User: The target is a frataxin domain-containing protein from Anaplasma, and the binder is a nanobody.

Target sequence: MKSSPTSDLKVVARDALDSLLSMIEQVDVEGRIECDAGDGIIEATCDGLVYLISWHQPSSQIWVASPISGSVRFSYNADDALWRDTQNARELLSFVKQDICAAFGLREQ

Starting nanobody: QLQLVESGGGLVQAGGSMRLSCAASRNFKPPWVGWHRQAPGKQRELVAKIASTWISYADSVKGRFTISRDNTKNTVYLQMNSLKVEDTAVYYCAAVPMKDYNWYWGQGTQVTVSS

This is the structural model for those sequences.
């Protein structure tokens, strides 16, 4: 039985954060990124640069603090079952993969 | 717009101590706050941070530096003990407050450690 819509979206967001963590680990083929995750937050550190991703419960969004792109916010789009940024509709995993690779000087996979 | 202002830098002899302060212009409870430094000719490096439920330090400063914060004063501190010449750098405060989840940087404060 699904709980309230807000509780369901928190679960969907948790799955998205897990997917992001897995993607970050996959692109880090040289082991350059130190990644900590917990309680709806991912912190990725490379060469003194920090990339943060968190669940923001009041807005029901996933928020990114990128050292190069600044604040980017993603809302869940039920029509395509994807998280999309509120300004340009960019898909969460694709955006973060490209952005974190640029931020940390990694070759995009 | 949130502003971060560092203070407390200056000249100190090796083996000495110094405390840096980073004051925020308004309410300040960031999920991430830290200190970076940049020595001449080097890239900026993360020195110390408080992130959500954990604190960490660069290996080069462990046991000598302590980060702390006073939420009632909207201020973050870096206590630096047993200073070495290689600690000479411009020190920058940085934070990501939850309100807009964006990066804010201070102007930097110079720390010079003389032998």
């Amino acid at each position: 039985m699904k709980s309230s819509p807000t509780s369901d979206l928190k679960v969907v967001a948790r799955d998205a954060l897990d997917s992001l963590l897995s993607m970050i680990e996959q692109v880090d083929v040289e082991g350059r990124i130190e990644c900590d995750a917990g309680d709806g937050i991912i912190e990725a550190t490379c060469d003194g640069l920090v990339y943060l991703i968190s669940w923001h419960q009041p807005s029901s969004q996933i928020w990114v603090a990128s050292p190069i792109s600044g604040s980017v916010r993603f809302s869940y789009n039920a029509d395509d079952a994807l998280w999309r940024d509120t300004q340009n509709a960019r898909e969460l995993l694709s955006f973060v993969k490209q952005d974190i690779c640029a931020a940390f000087g990694l070759r995009e996979q | 717009q949130l502003q971060l202002v560092e203070s407390g830098g200056g000249l100190v002899q090796a083996g000495g101590s110094m405390r840096l302060s980073c004051a925020a212009s308004r309410n300040f409870k960031p999920p991430w706050v830290g200190w970076h430094r940049q020595a001449p000719g080097k890239q900026r490096e993360l020195v110390a941070k408080i992130a959500s439920t954990w604190i960490s330090y660069a290996d080069s400063v462990k046991g000598r530096f302590t980060i702390s914060r006073d939420n009632t004063k909207n201020t973050v501190y870096l206590q630096m003990n047993s200073l070495k010449v290689e600690d000479t750098a411009v020190y920058y405060c940085a934070a990501v407050p939850m309100k807009d989840y964006n990066w804010y940087w201070g102007q930097g404060t110079q720390v010079t450690v003389s032998s």

What is the site like?

Expert: It is a face of β-strands and adjoining loops, where the target's hydrophobic Val50, Leu52, Trp63 and Ala65 lie alongside polar Glu43, Ser71 and Arg73. All structures and outcomes here are predictions, with no affinity measurements behind them. Numbering is sequential along each chain, not an antibody scheme.

User: What does the nanobody edit p.Val96Thr do?

Expert: Val96, in CDR3, rests against the target's Leu52 and Ala65. The candidate ranks far worse than the start, which remains the incumbent. No reliable pose emerges; a hydroxyl probably suits this greasy patch poorly.

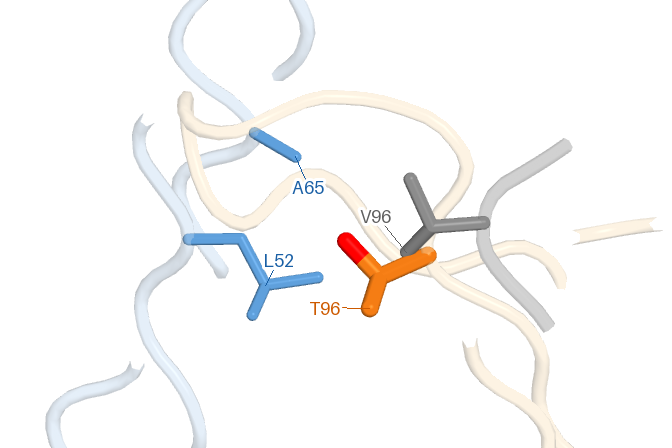
The p.Val96Thr variant is laid onto the earlier pose, with the old side chain gray, the new orange, and target Leu52 and Ala65 blue. The close-ups each come from a single predicted structure, whose polar contacts are dashed; only those that persist from model to model count as bonds in the text.

User: And p.Asp100Leu?

Expert: The backbone of Asp100, in CDR3, hydrogen-bonds to target Ser71 and Arg73. This candidate ranks worse and cannot be placed confidently. Aspartate may support the loop's shape or complement the arginine's charge.

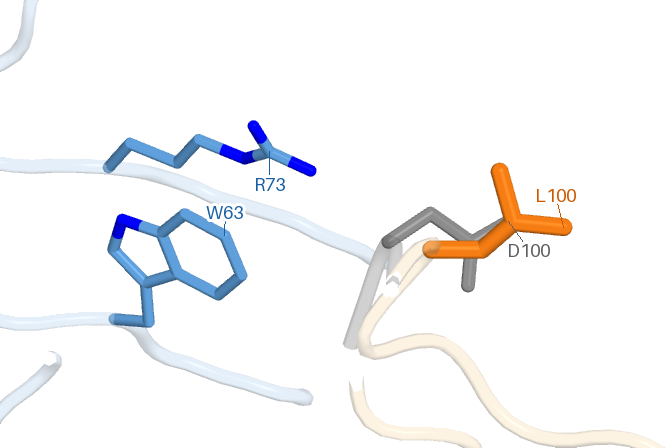
The edit p.Asp100Leu is shown with target Trp63 and Arg73.

User: What about p.Tyr101Lys?

Expert: Tyr101, also in CDR3, lies across target Leu52, Ser54, Trp63, Val64 and Ala65. Lysine is predicted to destabilize the complex greatly. Its pose is uncertain, but a flexible, charged chain presumably cannot replace a broad ring.

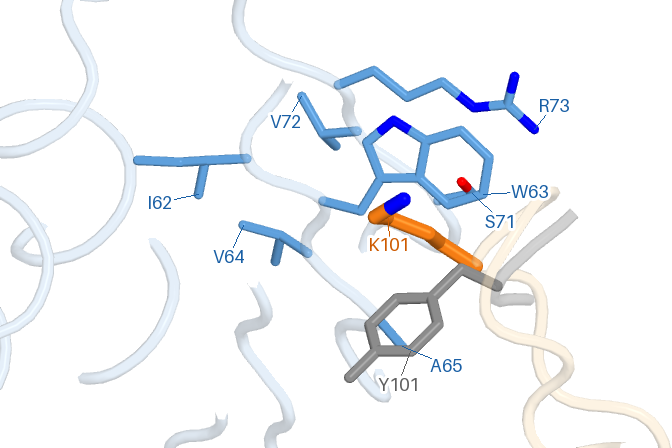
The p.Tyr101Lys variant is laid onto the earlier pose, near target residues including Trp63, Val64 and Ala65.

User: How does p.Ala51Leu fare?

Expert: Ala51, in CDR2, only grazes target Glu43. The candidate ranks better and becomes the incumbent. Leucine packs against target Ile41 and Glu43, probably filling spare room. Elsewhere, binder Trp54, Met98 and Asn102 lose their packing on target Asp36, His56 and Ser71, respectively.

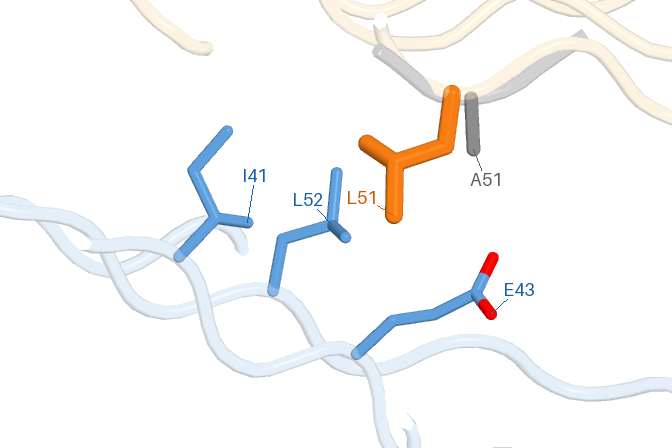
The edit p.Ala51Leu appears with target Ile41, Glu43 and Leu52.

User: And p.Pro31Leu?

Expert: Pro31, in CDR1, has no consistent contact with the target. Leucine comes out far ahead in the prediction and is carried forward. It reaches target Ile41 and Leu52, plausibly extending the hydrophobic interface.

Binder Met98 gains a backbone hydrogen bond to target His56, and binder Trp103 meets target Leu52 as binder Tyr101 leaves it. The binder also loses Leu46's contact with target Gly48 and a salt bridge from Lys49 to target Asp36.

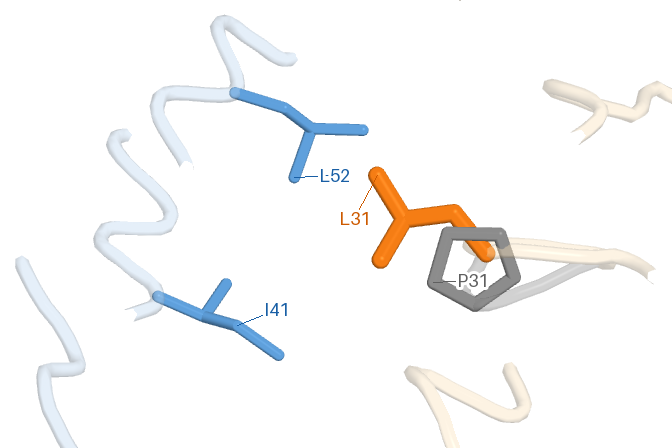
The edit p.Pro31Leu is drawn beside target Ile41 and Leu52.

User: What happens with p.Asn102Gly?

Expert: Asn102, in CDR3, now just brushes target Ser71. The candidate ranks about level, so the incumbent stays. Glycine touches Ser71 just as lightly, suggesting this side chain matters little, although binder Trp103 loses contact with target Leu52.

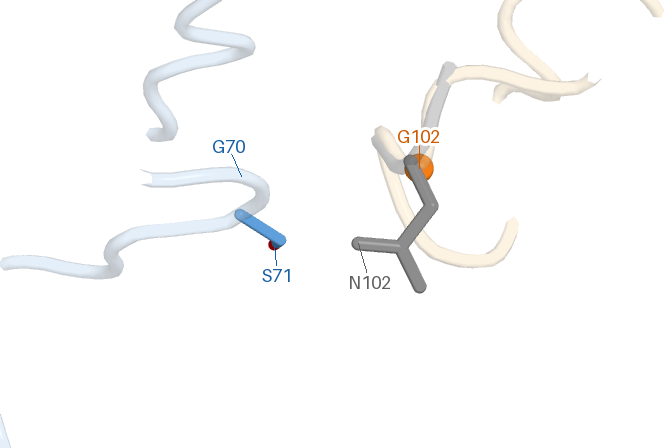
The edit p.Asn102Gly is shown with target Gly70 and Ser71.

User: What about p.Lys99Asp together with p.Tyr101Phe?

Expert: In CDR3, Lys99 skims target Trp63 and Arg73, while Tyr101 hydrogen-bonds to target Ser54 and packs against it, Trp63, Val64 and Ala65. The pair is predicted to stabilize the complex, and both edits are kept.

Asp99 stays peripheral, Phe101 keeps the packing without the hydrogen bond, and binder Trp103 regains a hydrogen bond to target Ala65's backbone. Reversing the charge near Arg73 might help, as might shedding the hydroxyl, but neither edit can be credited alone.

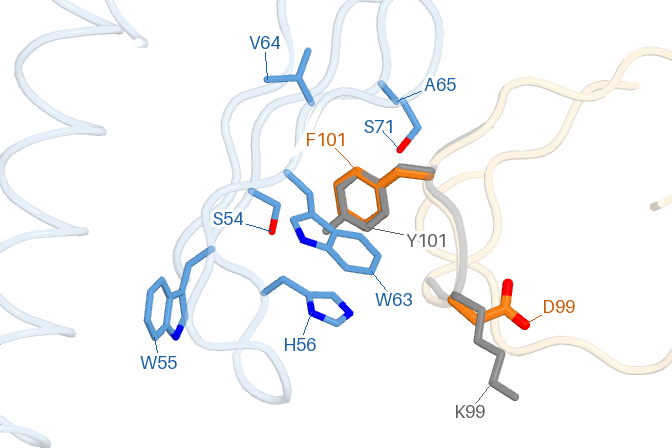
The edits p.Tyr101Phe and p.Lys99Asp appear with target residues including Ser54, Trp63, Val64 and Ala65.

User: And p.Trp32Met with p.Asp100Phe?

Expert: Trp32, in CDR1, hydrogen-bonds to target Glu43 and covers Val50 and Leu52; Asp100 makes its backbone bonds to target Ser71 and Arg73. By the model, this candidate is far less likely to bind. It has no dependable pose, and losing either the ring or the aspartate could be responsible.

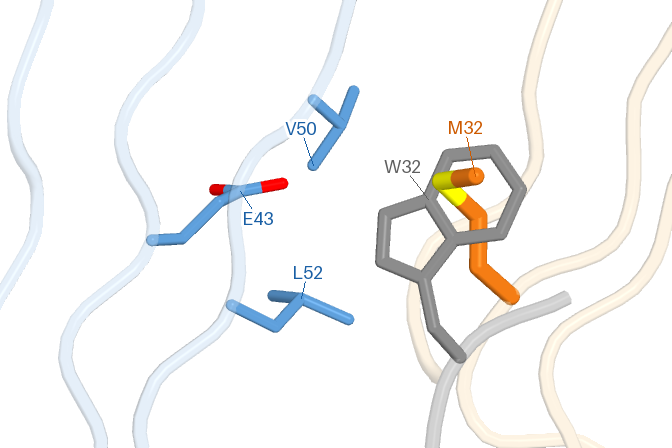
The edit p.Trp32Met is shown with target Glu43, Val50 and Leu52.

User: How about p.Ser52Gly with p.Asp99Glu?

Expert: Binder Ser52, in CDR2, lightly touches target Ile41, as Asp99 does target Trp63 and Arg73. The prediction hardly moves, and neither edit is kept. Gly52 makes no lasting contact and Glu99 remains marginal, so both positions seem to lie at the rim.

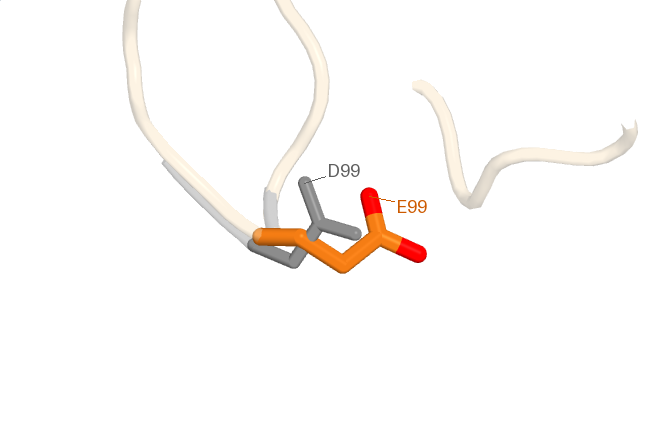
The edit p.Asp99Glu is shown with no target residue close enough to draw.

User: What does p.Phe101Glu do?

Expert: Phe101 sits on target Ser54, Trp63, Val64 and Ala65. Glutamate comes out behind in the prediction. It hydrogen-bonds to Ser54 but packs only against Trp63, and that bond apparently cannot repay the lost nonpolar contact.

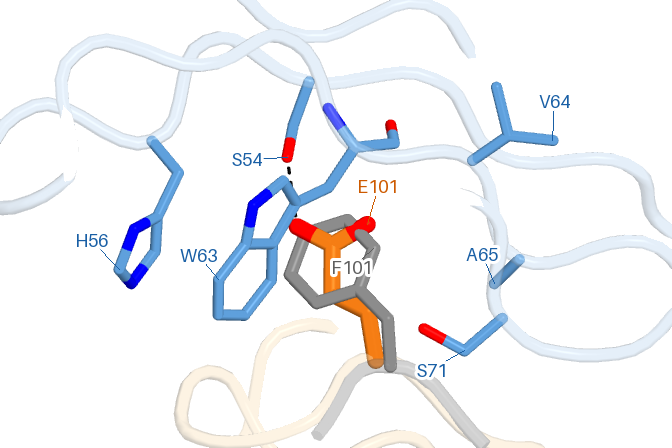
The edit p.Phe101Glu appears with target residues including Ser54, Trp63, Val64 and Ala65.

User: And p.Leu51Val?

Expert: Leu51 leans on target Ile41 and Glu43. The candidate ranks about the same, so leucine stays. Valine scarcely reaches either residue, suggesting that close packing here is dispensable in this incumbent.

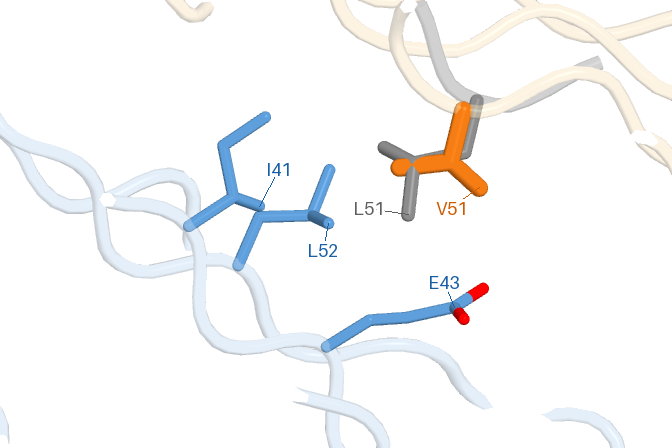
The edit p.Leu51Val is drawn beside target Ile41, Glu43 and Leu52.

User: What about p.Phe101Val?

Expert: The Phe101 ring spans target Ser54, Trp63, Val64 and Ala65. Valine ranks far worse. It holds only Trp63 and Ala65, and binder Leu31 loses target Leu52. Hydrophobicity alone seems insufficient without the ring's reach.

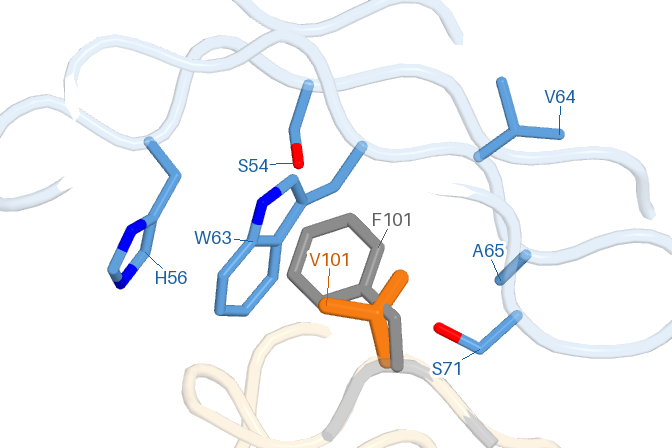
The edit p.Phe101Val is shown with target residues including Ser54, Trp63, Val64 and Ala65.

User: How do p.Lys49Asn and p.Trp103Val fare together?

Expert: Lys49, in CDR2, lies against target Glu43 and forms a salt bridge with it. Trp103, in CDR3, covers target Val50, Leu52 and Ala65 and hydrogen-bonds to Ala65's backbone. The edits are predicted to destabilize the complex severely. No trustworthy pose results; the cause could be the lost charge, the lost ring or both.

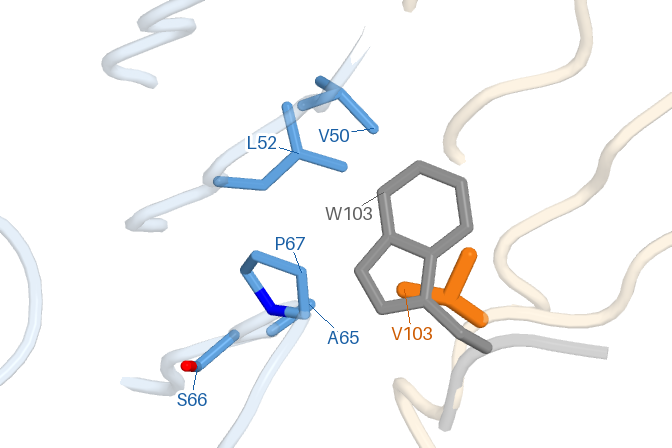
The edit p.Trp103Val appears with target Val50, Leu52, Ala65, Ser66 and Pro67.

User: And p.Ser52Arg?

Expert: Binder Ser52 makes only glancing contact with target Ile41. The candidate roughly ties with the incumbent and is not kept. Arginine packs against Ile41 and binder Trp54 meets target Asp39, but binder Leu31 loses target Leu52, so the changes may cancel.

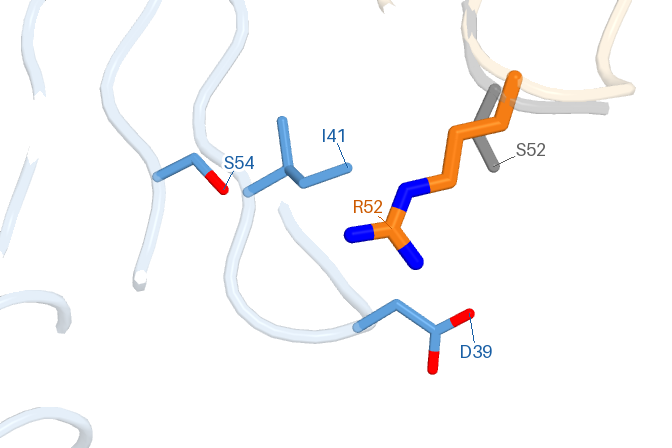
The edit p.Ser52Arg is drawn beside target Asp39, Ile41 and Ser54.

User: What happens with p.Asp100Tyr?

Expert: Asp100 engages target Ser71 and Arg73 through its backbone. Tyrosine comes out far behind in the prediction. Those bonds persist, and although binder Leu31 loses target Leu52, binder Phe101 gains it, while Phe101 and Asn102 add contacts with target Ser71. The contacts do not explain the drop; as with leucine, aspartate's charge or its influence on the loop may be missed.

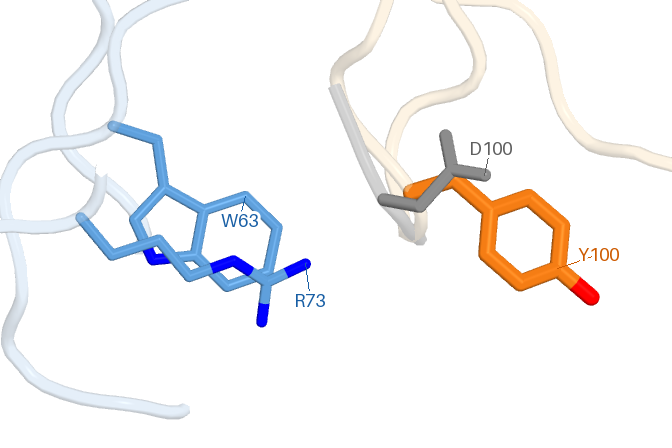
The edit p.Asp100Tyr is shown with target Trp63 and Arg73.

User: And p.Trp32Phe?

Expert: Trp32 hydrogen-bonds to target Glu43 and rests on Val50 and Leu52. The ranking is essentially unchanged, so tryptophan stays. Phenylalanine keeps the packing without the bond, suggesting that the packing matters more.

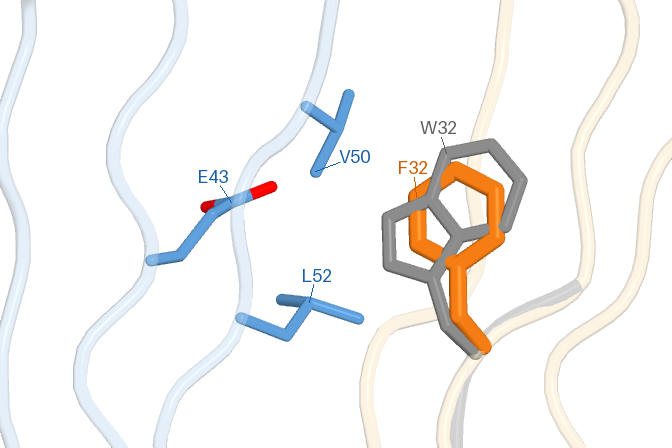
The edit p.Trp32Phe appears with target Glu43, Val50 and Leu52.

User: Which candidate ranks best overall?

Expert: The one carrying p.Pro31Leu, p.Ala51Leu, p.Lys99Asp and p.Tyr101Phe. It ranks far better than the start, with a confidently predicted interface.

Its sequence: QLQLVESGGGLVQAGGSMRLSCAASRNFKPLWVGWHRQAPGKQRELVAKILSTWISYADSVKGRFTISRDNTKNTVYLQMNSLKVEDTAVYYCAAVPMDDFNWYWGQGTQVTVSS

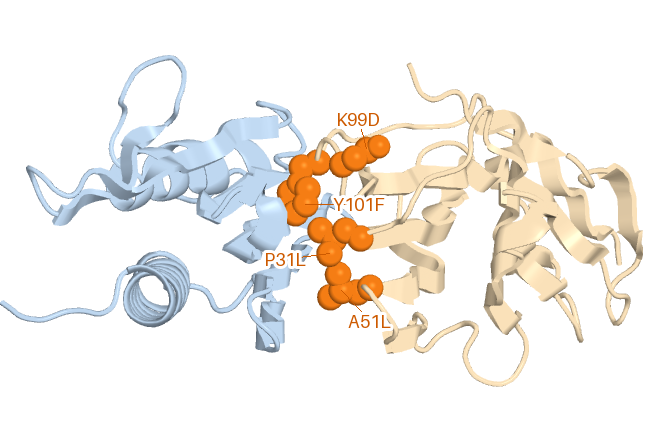
The whole final complex shows the target pale blue, the binder pale orange, and side chains that differ from the start as orange spheres.

User: What does this target want from a binder?

Expert: The predictions favor broad hydrophobic coverage of its strands. On the binder, that means leucine at 31 over target Ile41 and Leu52, valine at 96 against target Leu52 and Ala65, and an aromatic ring at 101 across target Ser54, Trp63, Val64 and Ala65. Tryptophan or phenylalanine serves at 32, and leucine or valine at 51.

They also favor keeping binder Asp100, with its backbone bonds, along with Lys49's salt bridge and Trp103's large ring, though those two are only tested together. Binder positions 52 and 102 look tolerant, and 99 accepts either acidic residue.

They disfavor a polar side chain at 96, a charged or small one at 101, and a bulky hydrophobic one at 100, even where it brings extra contacts.